Questions about a minibinder for molybdopterin synthase

The target is the catalytic subunit of bacterial molybdopterin synthase.

Target sequence: MFEITERPIAVDQMIKAVEHEGNGAVVTFLGVVRAHSKGKAVRYLEYEAYAEMAVPKLSEIGQEIHQRWGLERVAIVHRVGHLEIGETAVAIAVGSPHRSEAFEACHYAIDRIKSFVPVWKKEVWEDGEVWVGREGG

Starting binder sequence: SSEFLKEFKEKLEKLRKKFRRIKKNPDSESYRKELEELLKEVERVYKEFLKAVGGNMSKEEEEFENDILFLIYRIKKLLQ

Backbone model:
Amino acid sequence: MFEITERPIAVDQMIKAVEHEGNGAVVTFLGVVRAHSKGKAVRYLEYEAYAEMAVPKLSEIGQEIHQRWGLERVAIVHRVGHLEIGETAVAIAVGSPHRSEAFEACHYAIDRIKSFVPVWKKEVWEDGEVWVGREGG
Amino acid sequence: SSEFLKEFKEKLEKLRKKFRRIKKNPDSESYRKELEELLKEVERVYKEFLKAVGGNMSKEEEEFENDILFLIYRIKKLLQ
């Protein structure tokens, strides 16, 4: 399961998607909208993605995890659109025979998403807005 | 790869300047045509970048790819 969605992320469905009788651990990561960023009060976030490029790149992260740890039970979902404080923007689920590989693969996945996947965050404040880490005209 | 990346970053900044100039005149009769021409130019630079990298990307190259894709995405959104 590697998806870009405008809907609230169904974390329970992701956990089910990585279930396997051979698992001894399931690790999840939730990236959640914070109320403050760099000392400013955030009103909301807007996420956008180049979906036709983003979905294949999410799947490639799954393949990298399989190659490195032999794990097949990986799900990644990124939400786009308007997100309120406390909503989940990104979720990762990793099923593994043992906990060490699950933690390692999950950490790898979030770092790869941030560098590799064309998903962009706009922070909206009371007095302005900015695309985080992007400077475009 | 560091030398290639410096050259491509300079190309991207020139394209960003063109994008900002075009956006300042949204009521121009040539607005849509200039966006379409800019899009072709950015996509050409993207293809050249992919050829220059050739294989596995460093983290820095992946972040730059993301920067090019962001410009392409924003131009396409204005052309919708």

Every structure and binding outcome here is a computed prediction, with no experimental measurement behind it.

In the starting binder, L69 on helix 3 rests against target Y50, M53 and P118, while R20 on helix 1 makes no lasting contact. Does R20→Y/L69→T disrupt association with the target?

Result: Yes, predicted association weakens, and the starting design remains the incumbent. T69 touches only target M53, while Y20 gains a hydrogen bond to target E135. Small, polar threonine probably covers the hydrophobic patch too poorly for that bond to compensate.

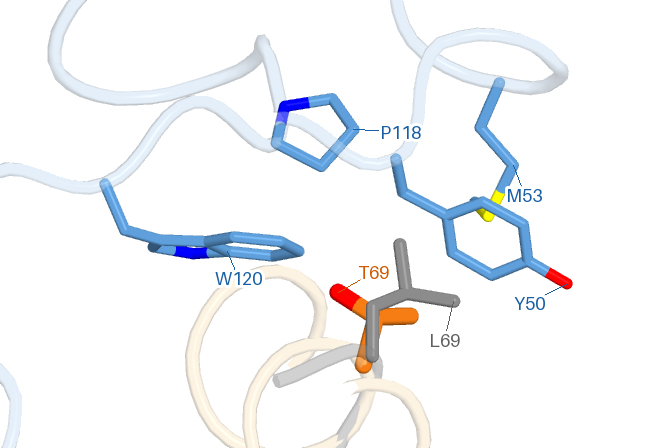
L69→T beside target Y50, M53, P118 and W120, with the old side chain gray, the new one orange and target residues blue. Each close-up shows one of several predicted models, with close polar atoms joined by dashes; the text goes by what most predictions agree on, which may be fewer bonds.

Binder K76 on helix 3 hydrogen-bonds to target Y50. Should I prioritize R16→K/V53→A/N56→F/K76→L, whose other sites lie off the interface?

Result: There is no particular reason to, as predicted binding is about the same. L76 lies against target Y50, so nonpolar contact may make up for the lost hydrogen bond. The incumbent stays.

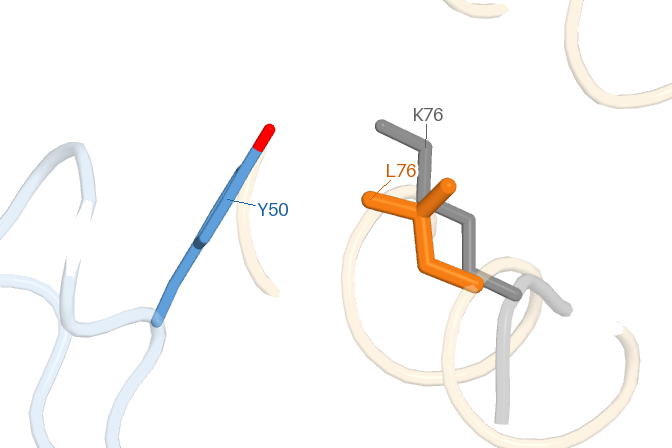
K76→L beside target Y50.

On binder helix 3, E62 forms a salt bridge with target R112 and touches target F116, while I75 has no steady partner on the target. What does E62→L/I75→V do to affinity?

Result: It raises predicted affinity, and this variant becomes the incumbent. L62 gives up the salt bridge but still meets target F116, whose ring may prefer a nonpolar neighbor. Binder K76 gains packing with target Y50 and a salt bridge to target E52, while binder N66 and F70 release the target's V117 backbone and W131, respectively. Neither substitution can take sole credit.

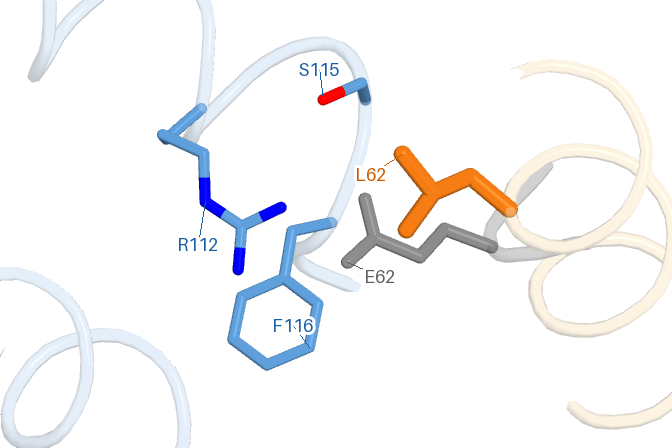
E62→L near target R112, S115 and F116.

Binder L62 contacts target F116, and binder E65 pairs with target K57. Does L62→H/E65→I help, hurt or make no difference?

Result: It hurts predicted binding badly. H62 still reaches target F116, but I65 holds no contact, and binder I72 and Y73 slip off target Y50. Despite new contacts elsewhere, losing the charge pair and putting a more polar group beside the ring may both be costly.

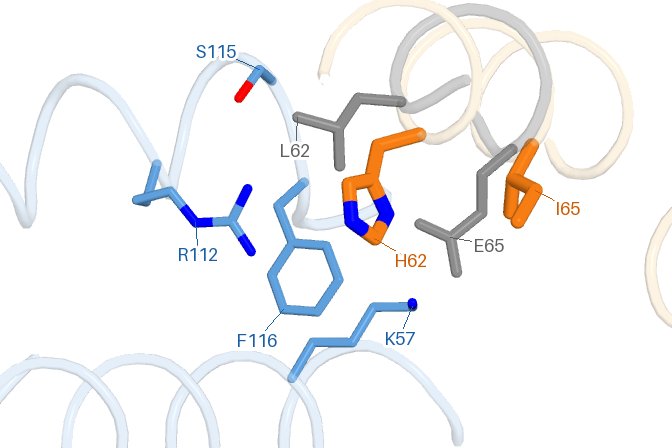
L62→H/E65→I with target K57, R112, S115 and F116.

Binder L69 covers target Y50, M53 and P118, whereas binder R74 makes no steady contact. Would L69→R/R74→E be a step backward?

Result: Yes, predicted binding is far worse, and no reliable bound arrangement emerges. Placing a charge on the hydrophobic patch is a plausible cause, though the charge reversal at position 74 could contribute.

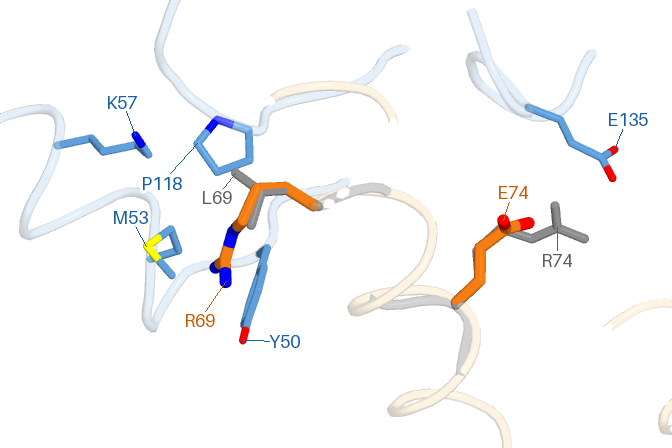
L69→R/R74→E laid onto the earlier design's pose, with target Y50, M53, K57, P118 and E135.

Binder R16 on helix 1 only grazes target G137, and binder R74 has no stable contact. Does R16→M/R74→V leave binding intact?

Result: Yes, predicted binding is essentially untouched, and the incumbent stays. Neither new residue engages the target, suggesting that these arginines are dispensable.

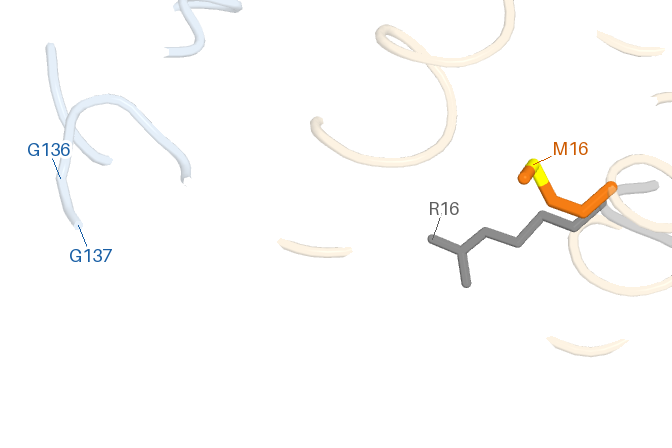
R16→M near target G136 and G137.

Binder N66 hydrogen-bonds to target W120 and touches target R134. Farther along helix 3, K76 engages target Y50 and E52, and binder K77 pairs with target E48. Does N66→Y/R74→E/K76→F/K77→F disrupt association?

Result: Yes, predicted association is severely disrupted, and the binder cannot be placed with confidence. Tyrosine may be too bulky at position 66, and phenylalanines cannot replace the lysines' salt bridges, but these effects cannot be separated.

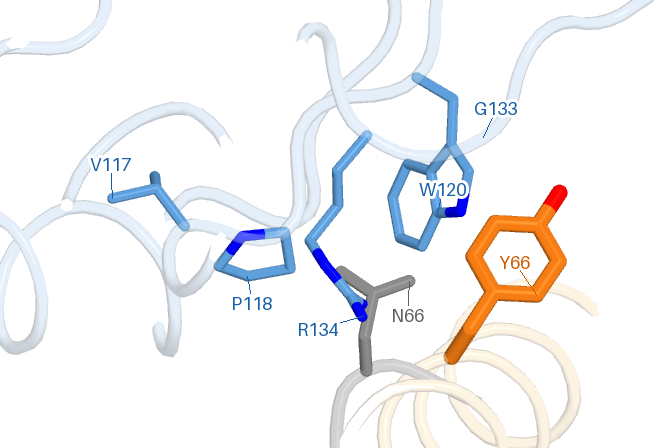
N66→Y among target V117, P118, W120, G133 and R134.

Binder Y73 hydrogen-bonds to target E48 and nestles among target E48, A49, Y50 and W120. Binder Y46 on helix 2 just brushes target M53 and K57. Should I prioritize Y46→E/Y73→F?

Result: No, predicted binding falls sharply. E46 makes no steady contact, F73 retains only packing with target E48 and W120, and binder E65 loses its salt bridge. The missing hydroxyl may have anchored helix 3, although the new charge at position 46 could also matter.

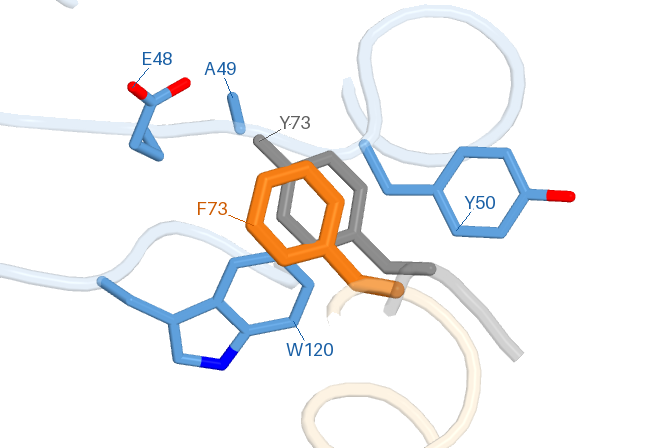
Y73→F with target E48, A49, Y50 and W120.

Binder E65 and D67 pair with target K57 and R134, respectively. Binder N66 hydrogen-bonds to target W120, and binder F70 lies against target W120, R134 and E135. What does E65→R/N66→Y/D67→L/F70→V do to affinity?

Result: It greatly reduces predicted affinity, leaving no trustworthy model of the complex. Repulsion from target K57, crowding at binder position 66 and lost aromatic packing are all possible causes.

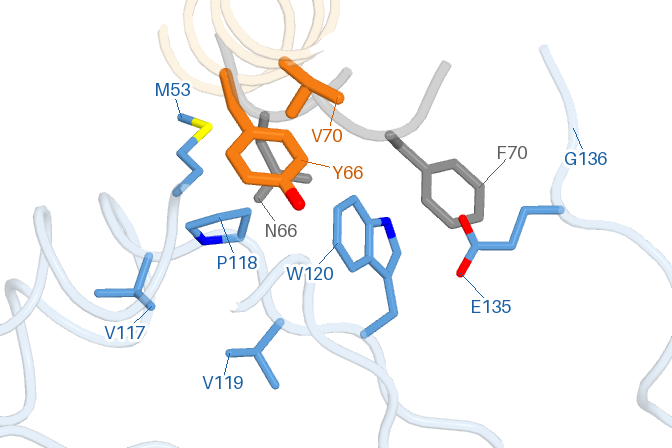
N66→Y/F70→V with target residues including M53, P118, W120 and E135.

The binder's E7 and E13 on helix 1, E48 on helix 2 and E63 on helix 3 all lack steady target contacts. How does E7→R/E13→K/E48→D/E63→D rate: helpful, harmful or neutral?

Result: It helps predicted binding, and all four substitutions enter the new incumbent. Only D63 engages the target, forming a salt bridge with its R134. The shorter acid may position its charge better, though the accompanying changes could contribute.

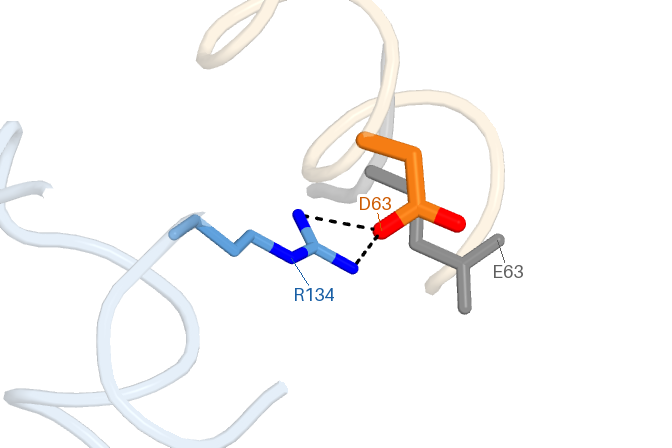
E63→D beside target R134.

Binder D63 now pairs with target R134, and binder K76 engages target Y50 and E52. Would D27→E/S30→E/D63→E/K76→M, which also alters two noncontacting sites, be a step backward?

Result: Yes, predicted binding worsens. E63 hardly reaches target R134, which pairs with binder D67 instead, and M76 keeps only packing against target Y50. Since leucine was tolerated at position 76 earlier, losing the aspartate seems the likelier cause.

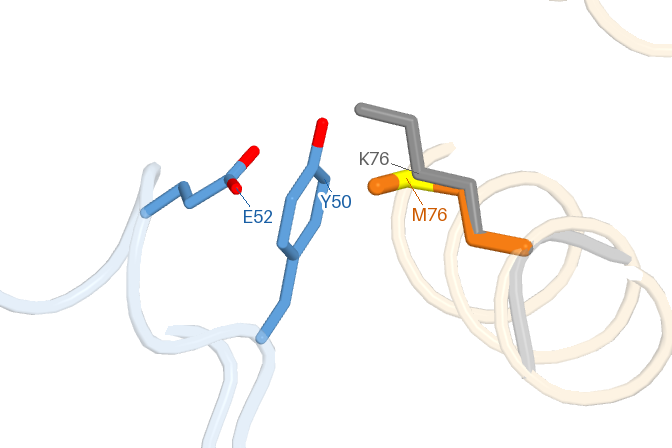
K76→M beside target Y50 and E52.

Binder D63 and N66 hold target R134 and W120, while binder K6 and R44 sit outside the interface. Does K6→R/R44→K/D63→E/N66→Q leave binding intact?

Result: No, it impairs predicted binding. E63 loses the salt bridge, and Q66 hydrogen-bonds to the backbone of target F116 and V117 in place of target W120. Both substitutions keep the functional group and add a carbon, suggesting that reach matters here.

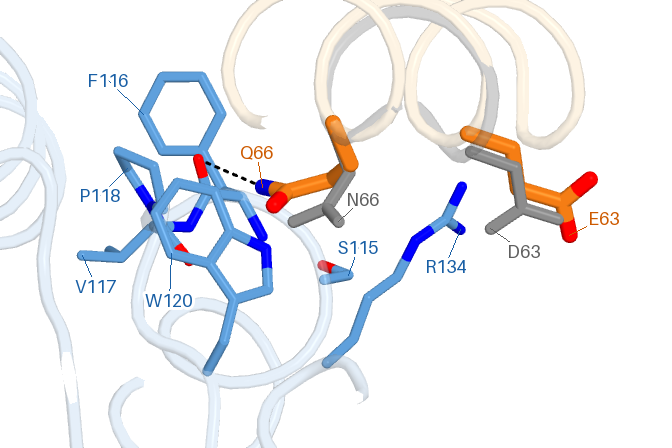
N66→Q/D63→E with target residues including F116, V117, W120 and R134.

Binder L62 leans on target F116, and binder L69 on target Y50, M53 and P118. Does L62→Y/L69→I disrupt association?

Result: Yes, predicted association suffers greatly. Both residues keep their partners, and I69 adds target W120, so their own contacts do not explain the drop. The altered shapes may shift the helix, since binder D63 and K76 lose their salt bridges and binder I72 leaves target Y50.

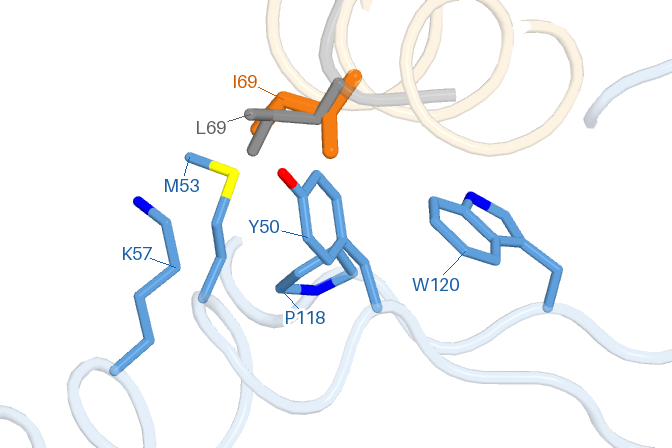
L69→I among target Y50, M53, K57, P118 and W120.

Neither S58, in a binder loop, nor R74 on helix 3 steadily touches the target. Is S58→N/R74→K worth prioritizing?

Result: Not particularly, as predicted binding hardly changes and the incumbent stays. Both replacements remain polar and off the interface, which probably explains the tolerance.

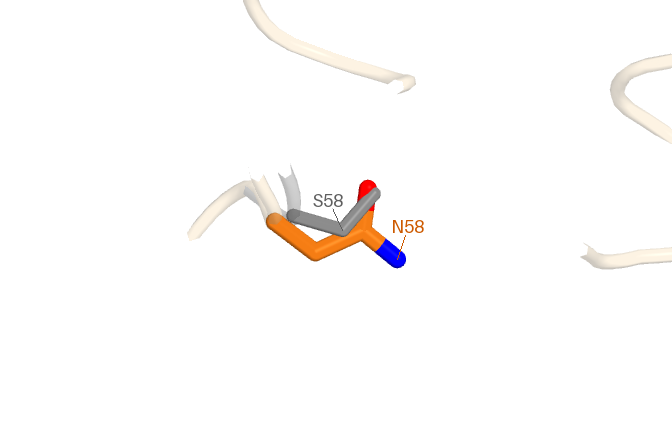
S58→N, with no target residue close enough to draw.

Binder K6 on helix 1 and D27 in a loop have no regular target partners. What does K6→R/D27→K do to affinity?

Result: It leaves predicted affinity about where it was, and is not carried forward. Neither new residue finds a partner, so even the charge reversal seems too remote to matter.

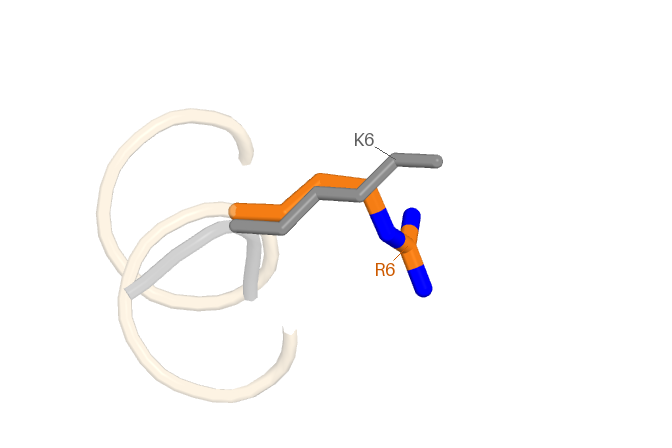
K6→R, with no target residue near enough to show.

Binder L39 and V45 lie on helix 2, without lasting target contacts. Is L39→E/V45→T helpful, harmful or neutral?

Result: It is neutral in the prediction, and the incumbent stays. Neither replacement contacts the target. Binder K76 loses its hydrogen bond to target Y50 and its salt bridge to target E52, hinting that these add little.

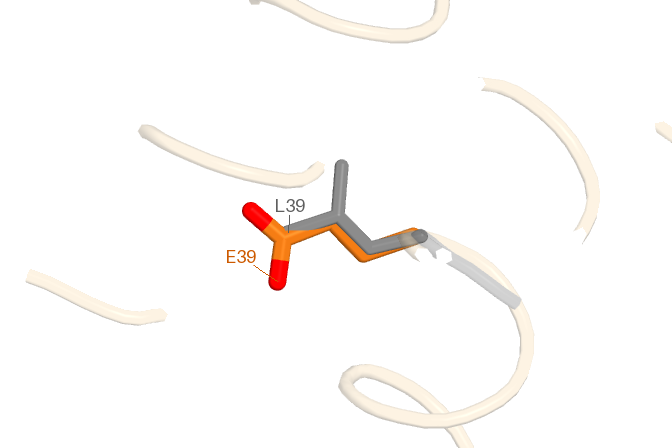
L39→E, with no target residue within drawing range.

Binder E3 near the start of helix 1 and S30 on helix 2 make no steady target contacts. Would E3→P/S30→K be a step backward?

Result: No, for predicted binding it is more like standing still, and the incumbent is kept. Both sites remain off the interface. Proline can break a helix, but is probably tolerated this close to the start of one.

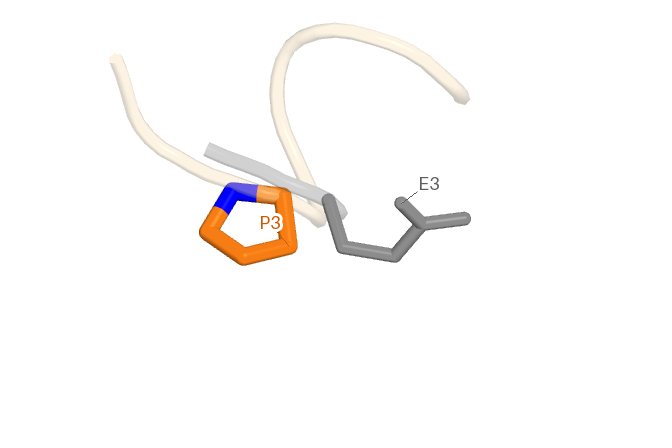
E3→P, with no target residue close enough to appear.

Binder F70 rests on target W120 and binder I72 on target Y50. Binder K76 engages target Y50 and E52, while binder K59 has no steady contact. Does K59→R/F70→I/I72→V/K76→E leave binding intact?

Result: No, predicted binding is heavily impaired, with no dependable placement of the binder. Smaller side chains may cover the target's aromatic rings poorly, and E76 may repel target E52.

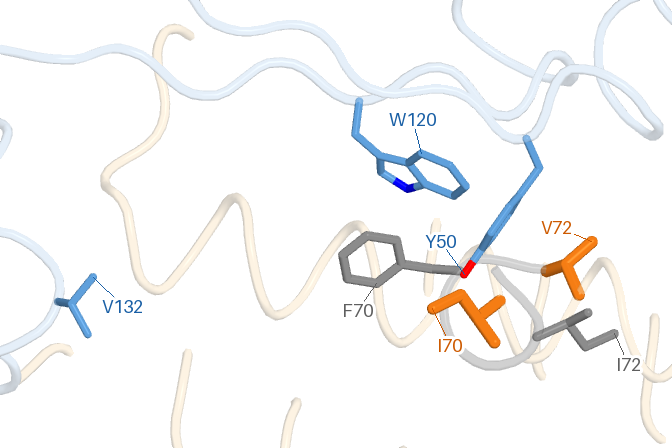
F70→I/I72→V with target Y50, W120 and V132.

Binder D63 pairs with target R134, and binder L69 sits against target Y50, M53 and P118. Does D63→E/L69→M disrupt association?

Result: Yes, predicted association weakens. E63 loses the salt bridge, M69 trades target Y50 for target K57, and binder L62 leaves target F116. Every variant restoring E63 fares worse, which supports a preference for aspartate, though none changes it alone.

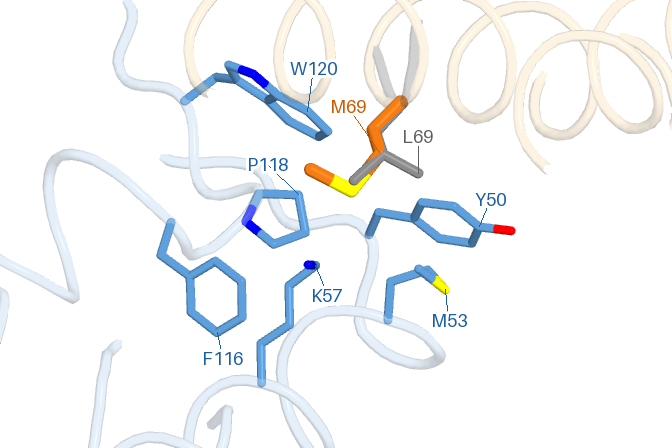
L69→M among target Y50, M53, K57, F116, P118 and W120.

Which design is best overall? The incumbent carrying E7→R/E13→K/E48→D/E62→L/E63→D/I75→V is predicted to bind far better than the start, with a confidently modelled interface.

Final binder sequence: SSEFLKRFKEKLKKLRKKFRRIKKNPDSESYRKELEELLKEVERVYKDFLKAVGGNMSKEELDFENDILFLIYRVKKLLQ

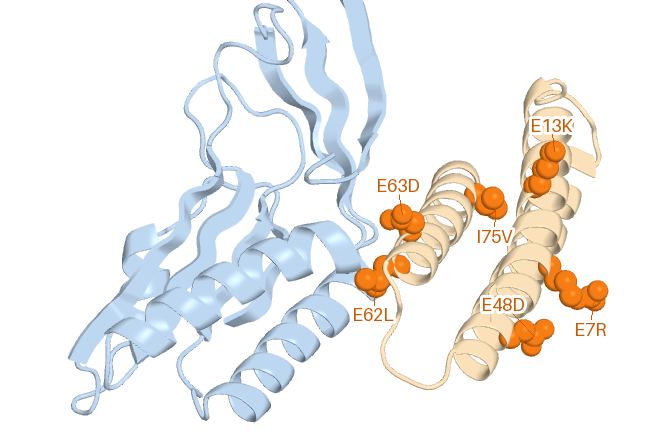
The whole final complex, with the target pale blue, the binder pale orange and side chains that differ from the start as orange spheres.

What does this target want from a binder? The predictions favor an interface carried by helix 3, with a closely fitted nonpolar center. Leucine at binder position 62 meets target F116, and leucine at 69 covers target Y50, M53 and P118. Binder F70 and I72 lie against target W120 and Y50, respectively, while binder Y73 combines aromatic packing with a hydrogen bond to target E48.

Around that center, they favor short polar side chains at binder positions 63 and 66: aspartate for target R134 and asparagine for target W120. Binder E65, K76 and K77 complement the charges of target K57, E52 and E48, although the polar contacts of K76 appear dispensable. Many sites off the interface tolerate change.

Because the substitutions come in groups, individual blame is an inference. Still, the predictions argue against polar or differently shaped residues at binder position 69, rings at 62, longer side chains at 63 and 66, smaller ones at 70 and 72, removing the hydroxyl at 73, and giving up the acid at 65.